A surface that mixes nonpolar side chains with charged ones poses a particular problem: a binder must cover the former without stripping the latter of water and leaving them unpaired. Such a site, spanning helix and strand, was addressed here with a nanobody against a DUF1330 domain-containing protein from Desulfobacterales.

Target sequence: MAFIEPTGRQLKKLSEMKHEGPIVMVNLLKLKKGGGQESYAKYSDASLKIVQKIGGRVIYFGKYMMPVIGDGDWDGVLLVEYPSIEAFFEMVNSPEYKATVHHRSEALEDSRLWATRPIA

Starting nanobody: QVQLVESGGGLVQAGGSLRLSCAASGSISVINVWGWYRQAPGKERELVAAILIGDRIIYADSVKGRFTISRDNAKNTVYLQMNSLKPEDTAVYYCNFRNFSIGKILTGPDAYWGKGTPVTVSS

The two are predicted to dock like this:
Amino acid sequence: MAFIEPTGRQLKKLSEMKHEGPIVMVNLLKLKKGGGQESYAKYSDASLKIVQKIGGRVIYFGKYMMPVIGDGDWDGVLLVEYPSIEAFFEMVNSPEYKATVHHRSEALEDSRLWATRPIA
Amino acid sequence: QVQLVESGGGLVQAGGSLRLSCAASGSISVINVWGWYRQAPGKERELVAAILIGDRIIYADSVKGRFTISRDNAKNTVYLQMNSLKPEDTAVYYCNFRNFSIGKILTGPDAYWGKGTPVTVSS
């Protein structure tokens, strides 16, 4: 089964974490053939403007090559820094984000989204 | 499409300073990077300085401590402050701008080059 959209349980768990300071979201993306790249562009063109508005930024964007250890078949890896957990939720709860998020769901064959805290 | 306009070059004596500017207009994406390159007569074009994703800055060893790259996101403009200029810095300086669309991950970024601005450092 592909993993595209977050569950309510995982979002609630994240919102209840006691963490101050920035977070980095690790995105692994597998695009659908025949239009996935175009759909993801619609999503990212809109959503990255929202990210910038709330103080976030893209800190890494890479084209997937191969798994050196383990398995995996991806197209890209995107790391997005948010100034706080609250800033992430400000974005995902905004009307502007909600208006564009369907383009992400339409674009992806599979994905991972991991919340991390920067140590260095 | 993106258009680049460079300015700030010219003739200067060794030890002097110049500030180059490059302004981008048109379809500017949120994810973008800047570079300054130079090409002396009979030489290959070489990287001088760049602002990469995540605001990571790199310099060629030959200019470290003398040149400073910076940008003004509101003006979509990159700058190169060149201090303690040497005759060896004489070249045509080119700005490079790269727009990234995450949706175009398979095709890569759109890259744009300025027309170049000559810098001559006299002894």

All structures were computed, and each reported effect reflects a model's assessment of the interface, not a measurement. Residues are numbered sequentially along each chain, not by an antibody scheme.

Initially, the nanobody's CDR1 lay against target L48, K49 and V58, and CDR2 met the strand from target R57 to I59. CDR3 reached between helix and sheet, around target Y40 and F61. Each variant was made from the incumbent, the best design at that point, and its replacements were carried forward only where stated.

## Variant 1

D55E, F100Y and G103D together were predicted to destabilize the complex. The backbone of binder G103 had hydrogen-bonded to target Q37, whereas the other two positions made only marginal contact. The variant could not be placed reliably, leaving the responsible replacement unidentified.

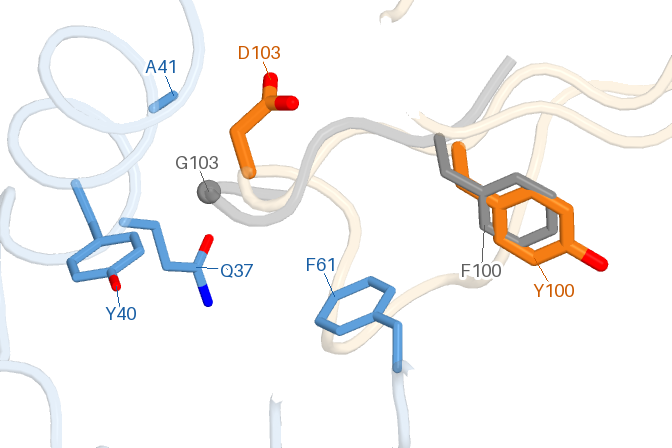
G103D and F100Y near target Q37, Y40, A41 and F61, with old side chains gray, new ones orange and target residues blue. Only one of the repeated predictions is pictured each time, with dashes for its possible hydrogen bonds; some don't hold up in repeat predictions, and the text doesn't count them.

## Variant 2

With I53F, D55Y and I102W, predicted affinity fell sharply. Binder I53 had rested on target V58 and I59, and I102 among target Y40, S44, L48, F61 and L78. Aromatic rings may have been too bulky there, but no dependable pose emerged to show this.

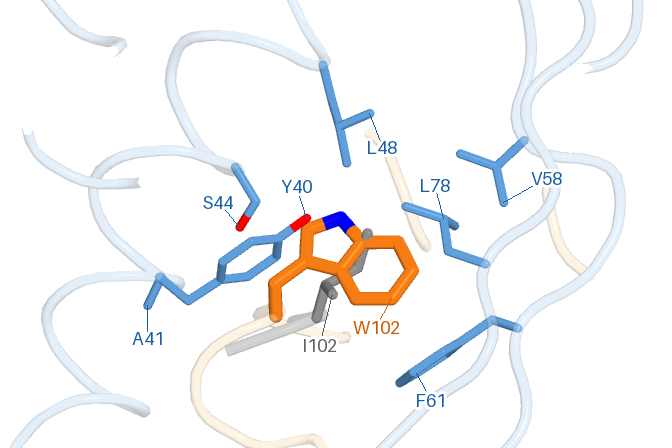
I102W among target Y40, S44, L48, F61 and L78.

## Variant 3

G54S and G103A lowered predicted affinity. The two binder glycines had formed backbone hydrogen bonds to target R57 and Q37, respectively, and the variant's placement was uncertain. Glycine permits close approaches and unusual backbone angles, which at least one position may have needed.

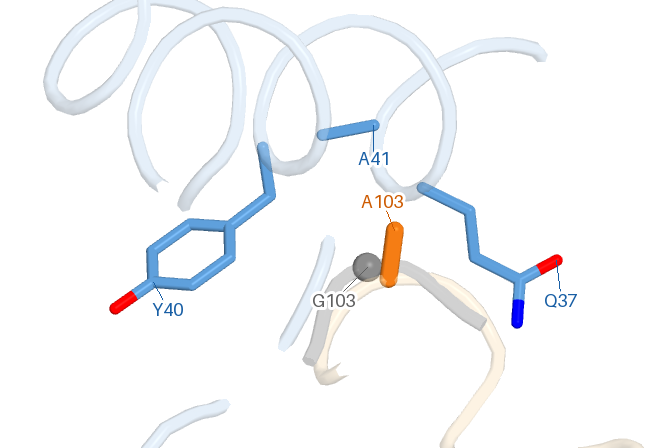
G103A beside target Q37, Y40 and A41.

## Variant 4

I102V and L106N were predicted to stabilize the complex, and both were carried forward. The shorter valine kept target Y40, S44, F61 and L78 but gave up L48, while binder I31 gained contact with target F61. N106 exchanged leucine's packing on target Q37 for a hydrogen bond to target K63. Either the repacking or the polar pairing could explain the gain.

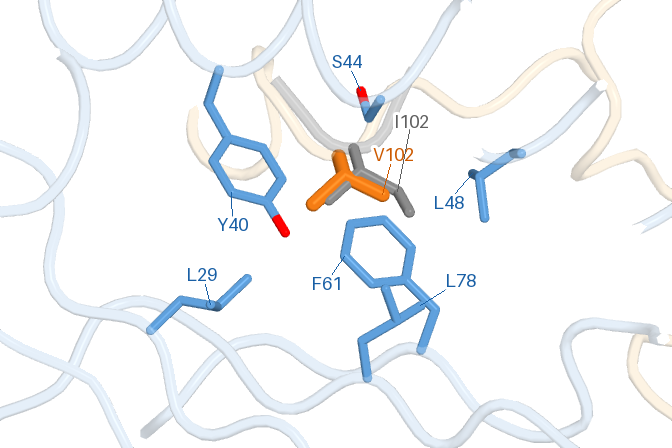
I102V among target Y40, S44, L48, F61 and L78.

## Variant 5

Predicted affinity rose with S29R, I53V and T107E, which all entered the incumbent. In CDR1, arginine formed a salt bridge with target D45, where serine had lacked a steady partner. V53 retained target V58, I59 and Y60, and E107 grazed target Q37. The new charge pair plausibly outweighed the loss of hydrogen bonds from binder G54 and N106.

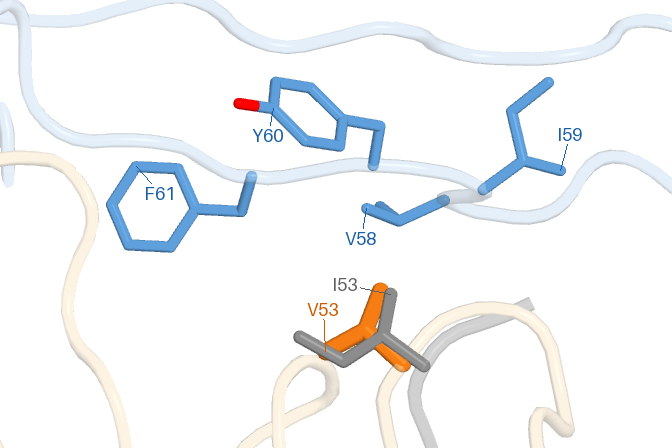
I53V against target V58, I59, Y60 and F61.

## Variant 6

V30H, S101V and I105Y were predicted to destabilize the complex greatly. Yet H30 hydrogen-bonded to target Q52, V101 settled against target A41, and Y105 added target L31 and G76 to isoleucine's contacts. These contacts did not explain the loss, although larger side chains can introduce strain.

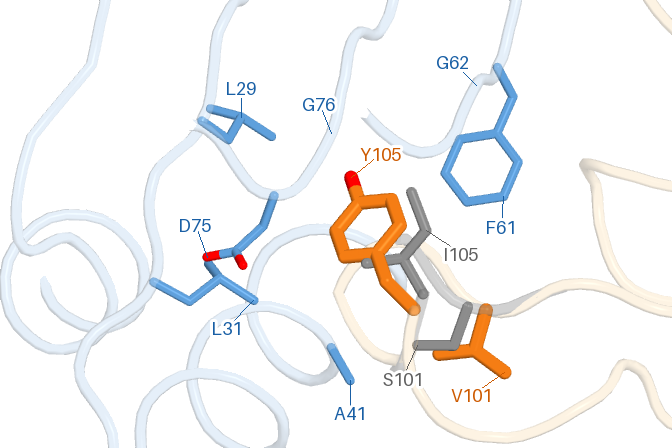
I105Y and S101V with target L31, A41, F61, D75 and G76.

## Variant 7

R29F with R56K reduced predicted affinity. Phenylalanine gave up the salt bridge to target D45 and found no other partner, while binder position 56 made no persistent contact before or after. The missing charge pair was therefore the likelier cause.

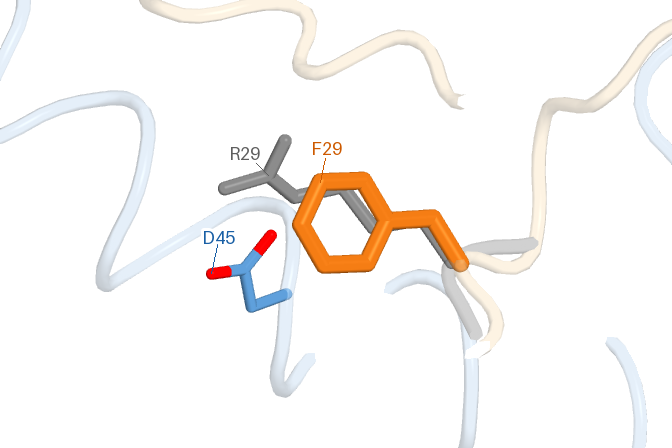
R29F and target D45.

## Variant 8

Combining D55A, V102Y and I105V caused a large fall in predicted affinity. No reliable pose remained. Tyrosine may have overfilled valine's space beside target Y40, F61 and L78, and shortening binder I105 may have loosened its packing on target F61, K63 and D75.

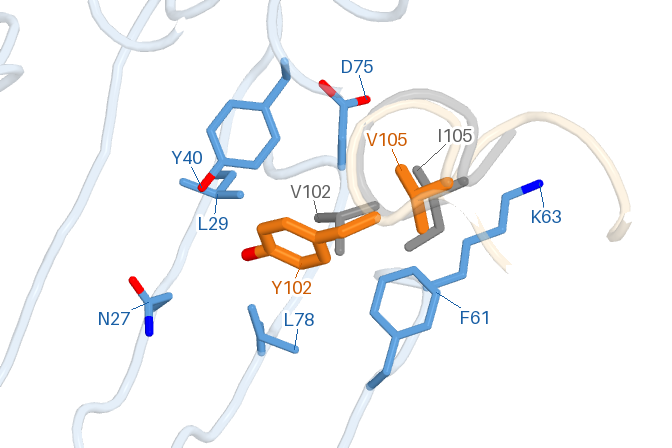
V102Y and I105V with target Y40, F61, K63, D75 and L78.

## Variant 9

D55Q and K104H left predicted affinity essentially unchanged, and the incumbent stood. Where lysine had only brushed target Q37, H104 packed against it and hydrogen-bonded to target E38. Q55 lost a faint contact with target R57. These changes were either minor or offsetting.

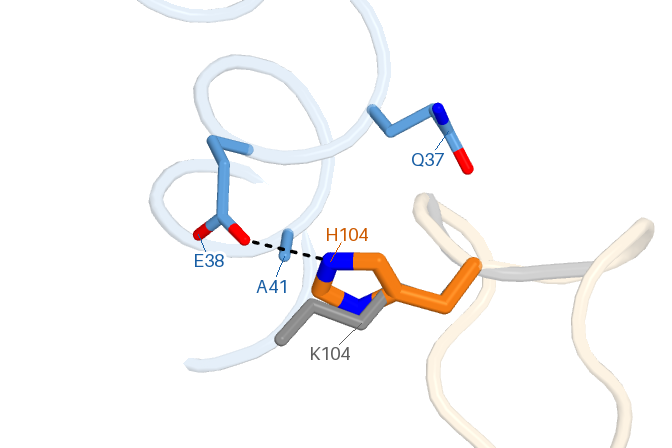
K104H beside target Q37, E38 and A41.

## Variant 10

G54R, G103Y and N106D were predicted to be strongly destabilizing. Binder G54 had skimmed the target strand at R57 to I59, and G103 the target helix around Y40, so large side chains may have lacked room. D106 might also have repelled target D75. Without a trustworthy pose, both explanations remained conjecture.

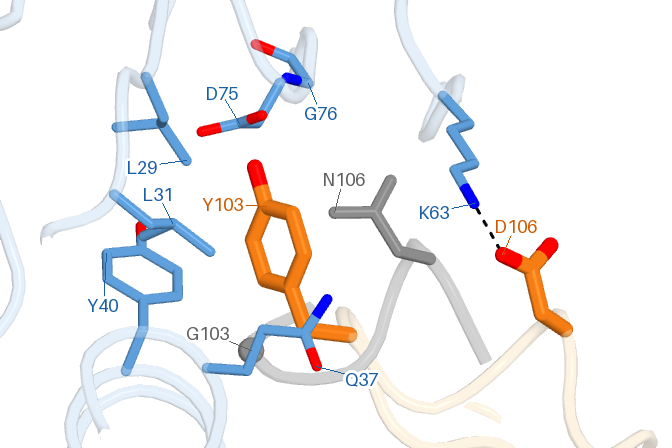
G103Y and N106D near target L31, Q37, Y40, K63 and D75.

## Variant 11

Predicted affinity dropped steeply with V30W and V102Y. Binder V30 had lain against target L48, K49 and Q52, and V102 between helix and sheet. The variant found no well-defined position, as with both earlier aromatics at 102. This suggested a size limit there, though none was tested alone.

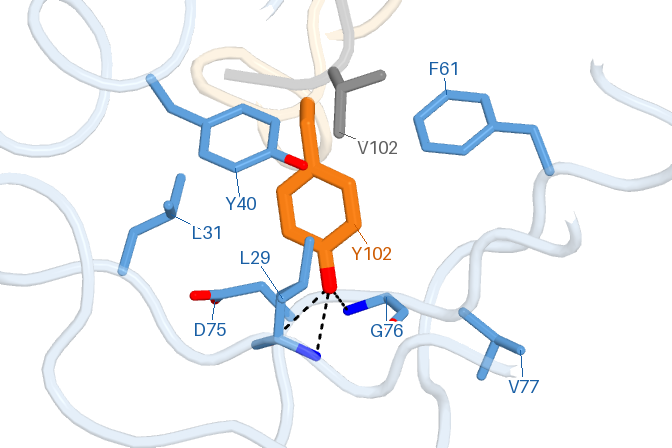
V102Y near target L29, L31, Y40 and F61.

## Variant 12

R29Y, G103T and N106I markedly destabilized the modelled complex. T103 packed against target Q37 and A41, and the I106 backbone hydrogen-bonded to target K63. However, the salt bridge to target D45 disappeared, and binder V102 lost target L78, perhaps because threonine kept CDR3 from seating fully.

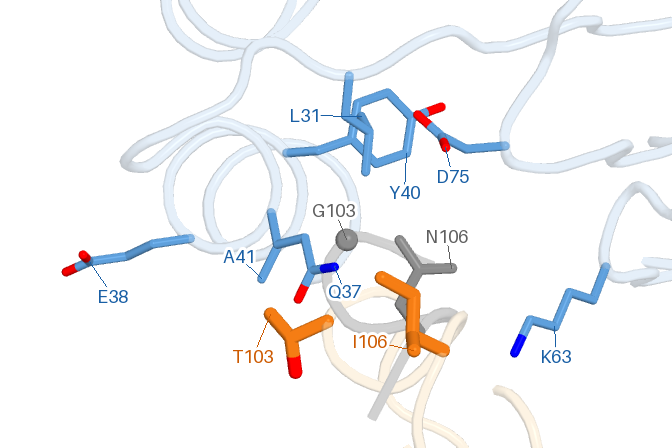
G103T and N106I with target Q37, A41, K63 and D75.

## Variant 13

With V30D, S101I and I105N, predicted affinity fell far below the incumbent's. The pose was unresolved. Polar groups at binder positions 30 and 105 probably suited target L48 and F61 poorly, and isoleucine may have crowded target A41 and S44, which S101 had lightly touched.

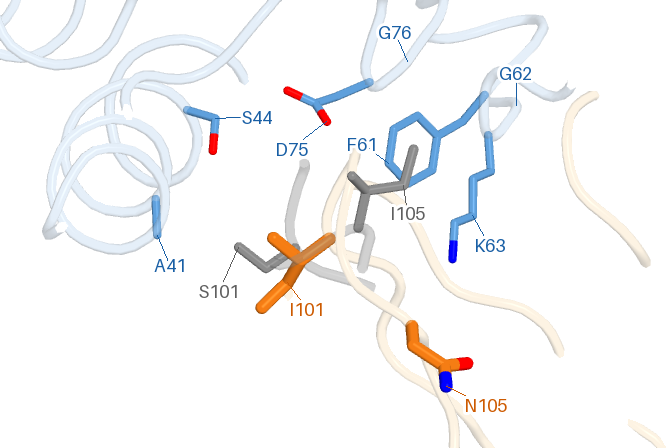
I105N and S101I, laid onto the earlier design's pose, near target A41, S44, F61, K63 and D75.

## Variant 14

D55G and F100Y had no appreciable effect on predicted affinity and were not retained. Tyrosine lay against target F61 as phenylalanine had, suggesting that the added hydroxyl was tolerated. G55 lost a marginal contact with target R57, and binder V53 no longer packed against target I59.

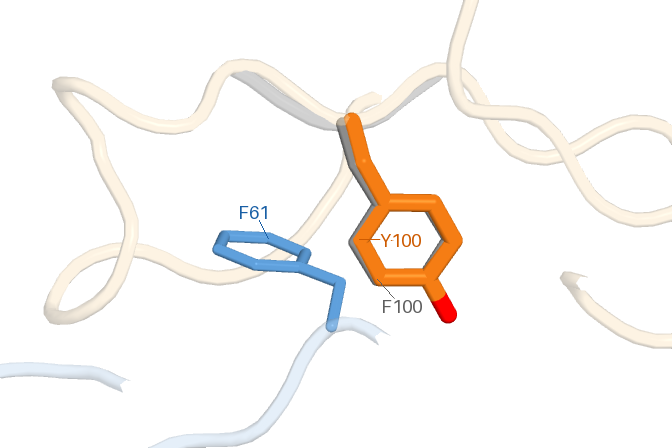
F100Y beside target F61.

## Variant 15

W34M and K104Y raised predicted affinity, giving a new incumbent. Lysine had scarcely reached target Q37, whereas Y104 covered Q37, E38 and A41 on the target helix. A broad ring on this surface was the more evident explanation. Binder position 34 had no steady target contact in either form, but an indirect contribution remained possible.

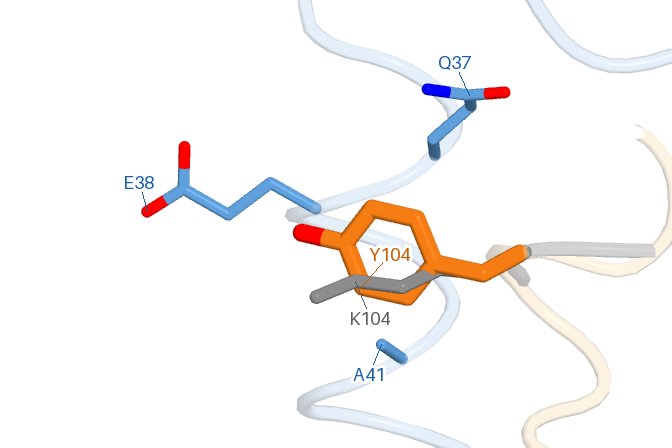
K104Y beside target Q37, E38 and A41.

## Variant 16

G54S, R56P and I105F were predicted to destabilize the complex severely. F105 additionally reached target L29, L31 and G76, and binder N106 regained its hydrogen bond to target K63. In CDR2, however, V53 lost target I59 and Y60, and D55 lost the salt bridge to target R57 present in the incumbent. Serine or proline may have distorted that loop, although the ring at 105 could also have contributed.

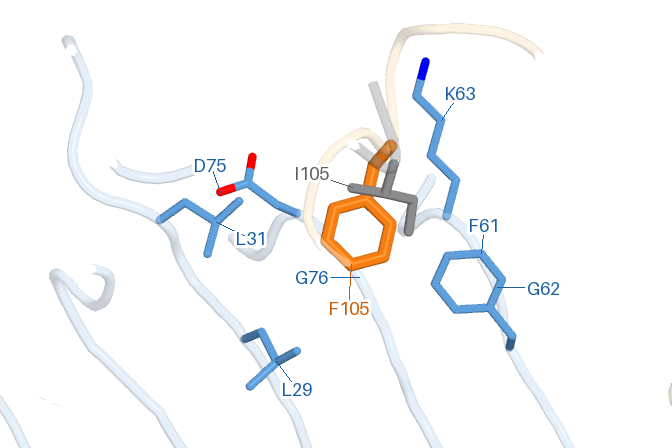
I105F among target L29, L31, F61, K63, D75 and G76.

## Variant 17

V30K and I31Y lowered predicted affinity substantially. Both original binder residues had covered target L48, with I31 also meeting target V58 and F61. A charge and a large ring may have disrupted this nonpolar fit, but the variant's placement was too uncertain to tell.

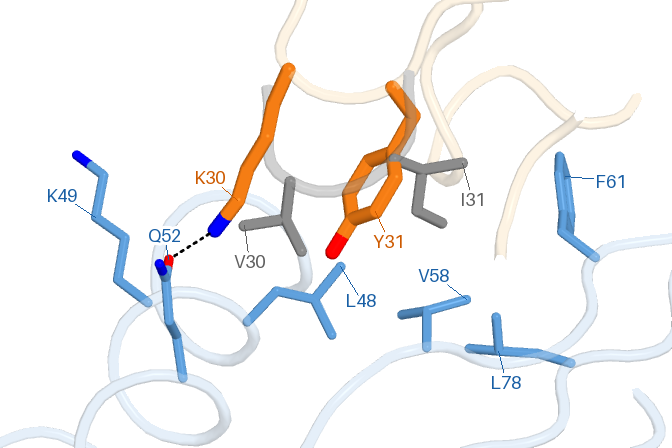
I31Y and V30K near target L48, K49, Q52, V58 and F61.

## The resulting design

Variant 15 was the best overall, with a confidently modelled interface and much higher predicted affinity than the start. It carried S29R, W34M, I53V, I102V, K104Y, L106N and T107E.

Final nanobody: QVQLVESGGGLVQAGGSLRLSCAASGSIRVINVMGWYRQAPGKERELVAAILVGDRIIYADSVKGRFTISRDNAKNTVYLQMNSLKPEDTAVYYCNFRNFSVGYINEGPDAYWGKGTPVTVSS

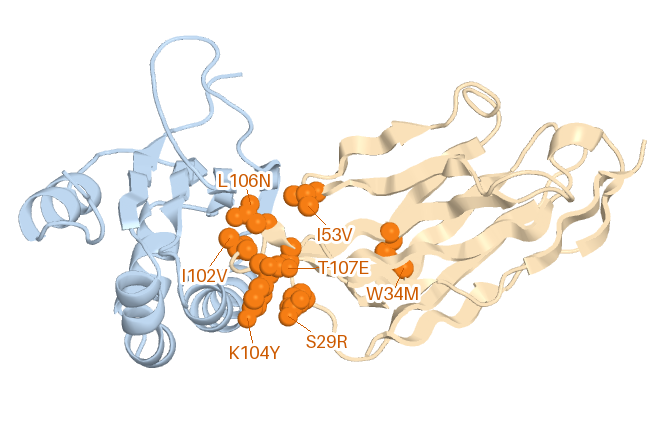
The whole final complex, with the target pale blue, the binder pale orange and side chains that differ from the start as orange spheres.

The predictions favored a core of compact aliphatic binder residues: V30 and I31 over target L48, V53 along target V58 to Y60, V102 among target Y40, F61 and L78, and I105 against target F61. At binder position 100, either phenylalanine or tyrosine also met target F61. Around this core, the favored design paired R29 with target D45, laid Y104 on the target helix and hydrogen-bonded N106 to target D75. Binder D55 paired with target R57, although it had earlier appeared replaceable.

The predictions disfavored variants with aromatics at binder positions 31, 102 or 105, bulk or charge at 30, an aromatic in place of R29, or a side chain added to G54 or G103. Because replacements always came in groups, these preferences remain inferences. Overall, the models favored a small, close-fitting nonpolar center with complementary partners at its edge.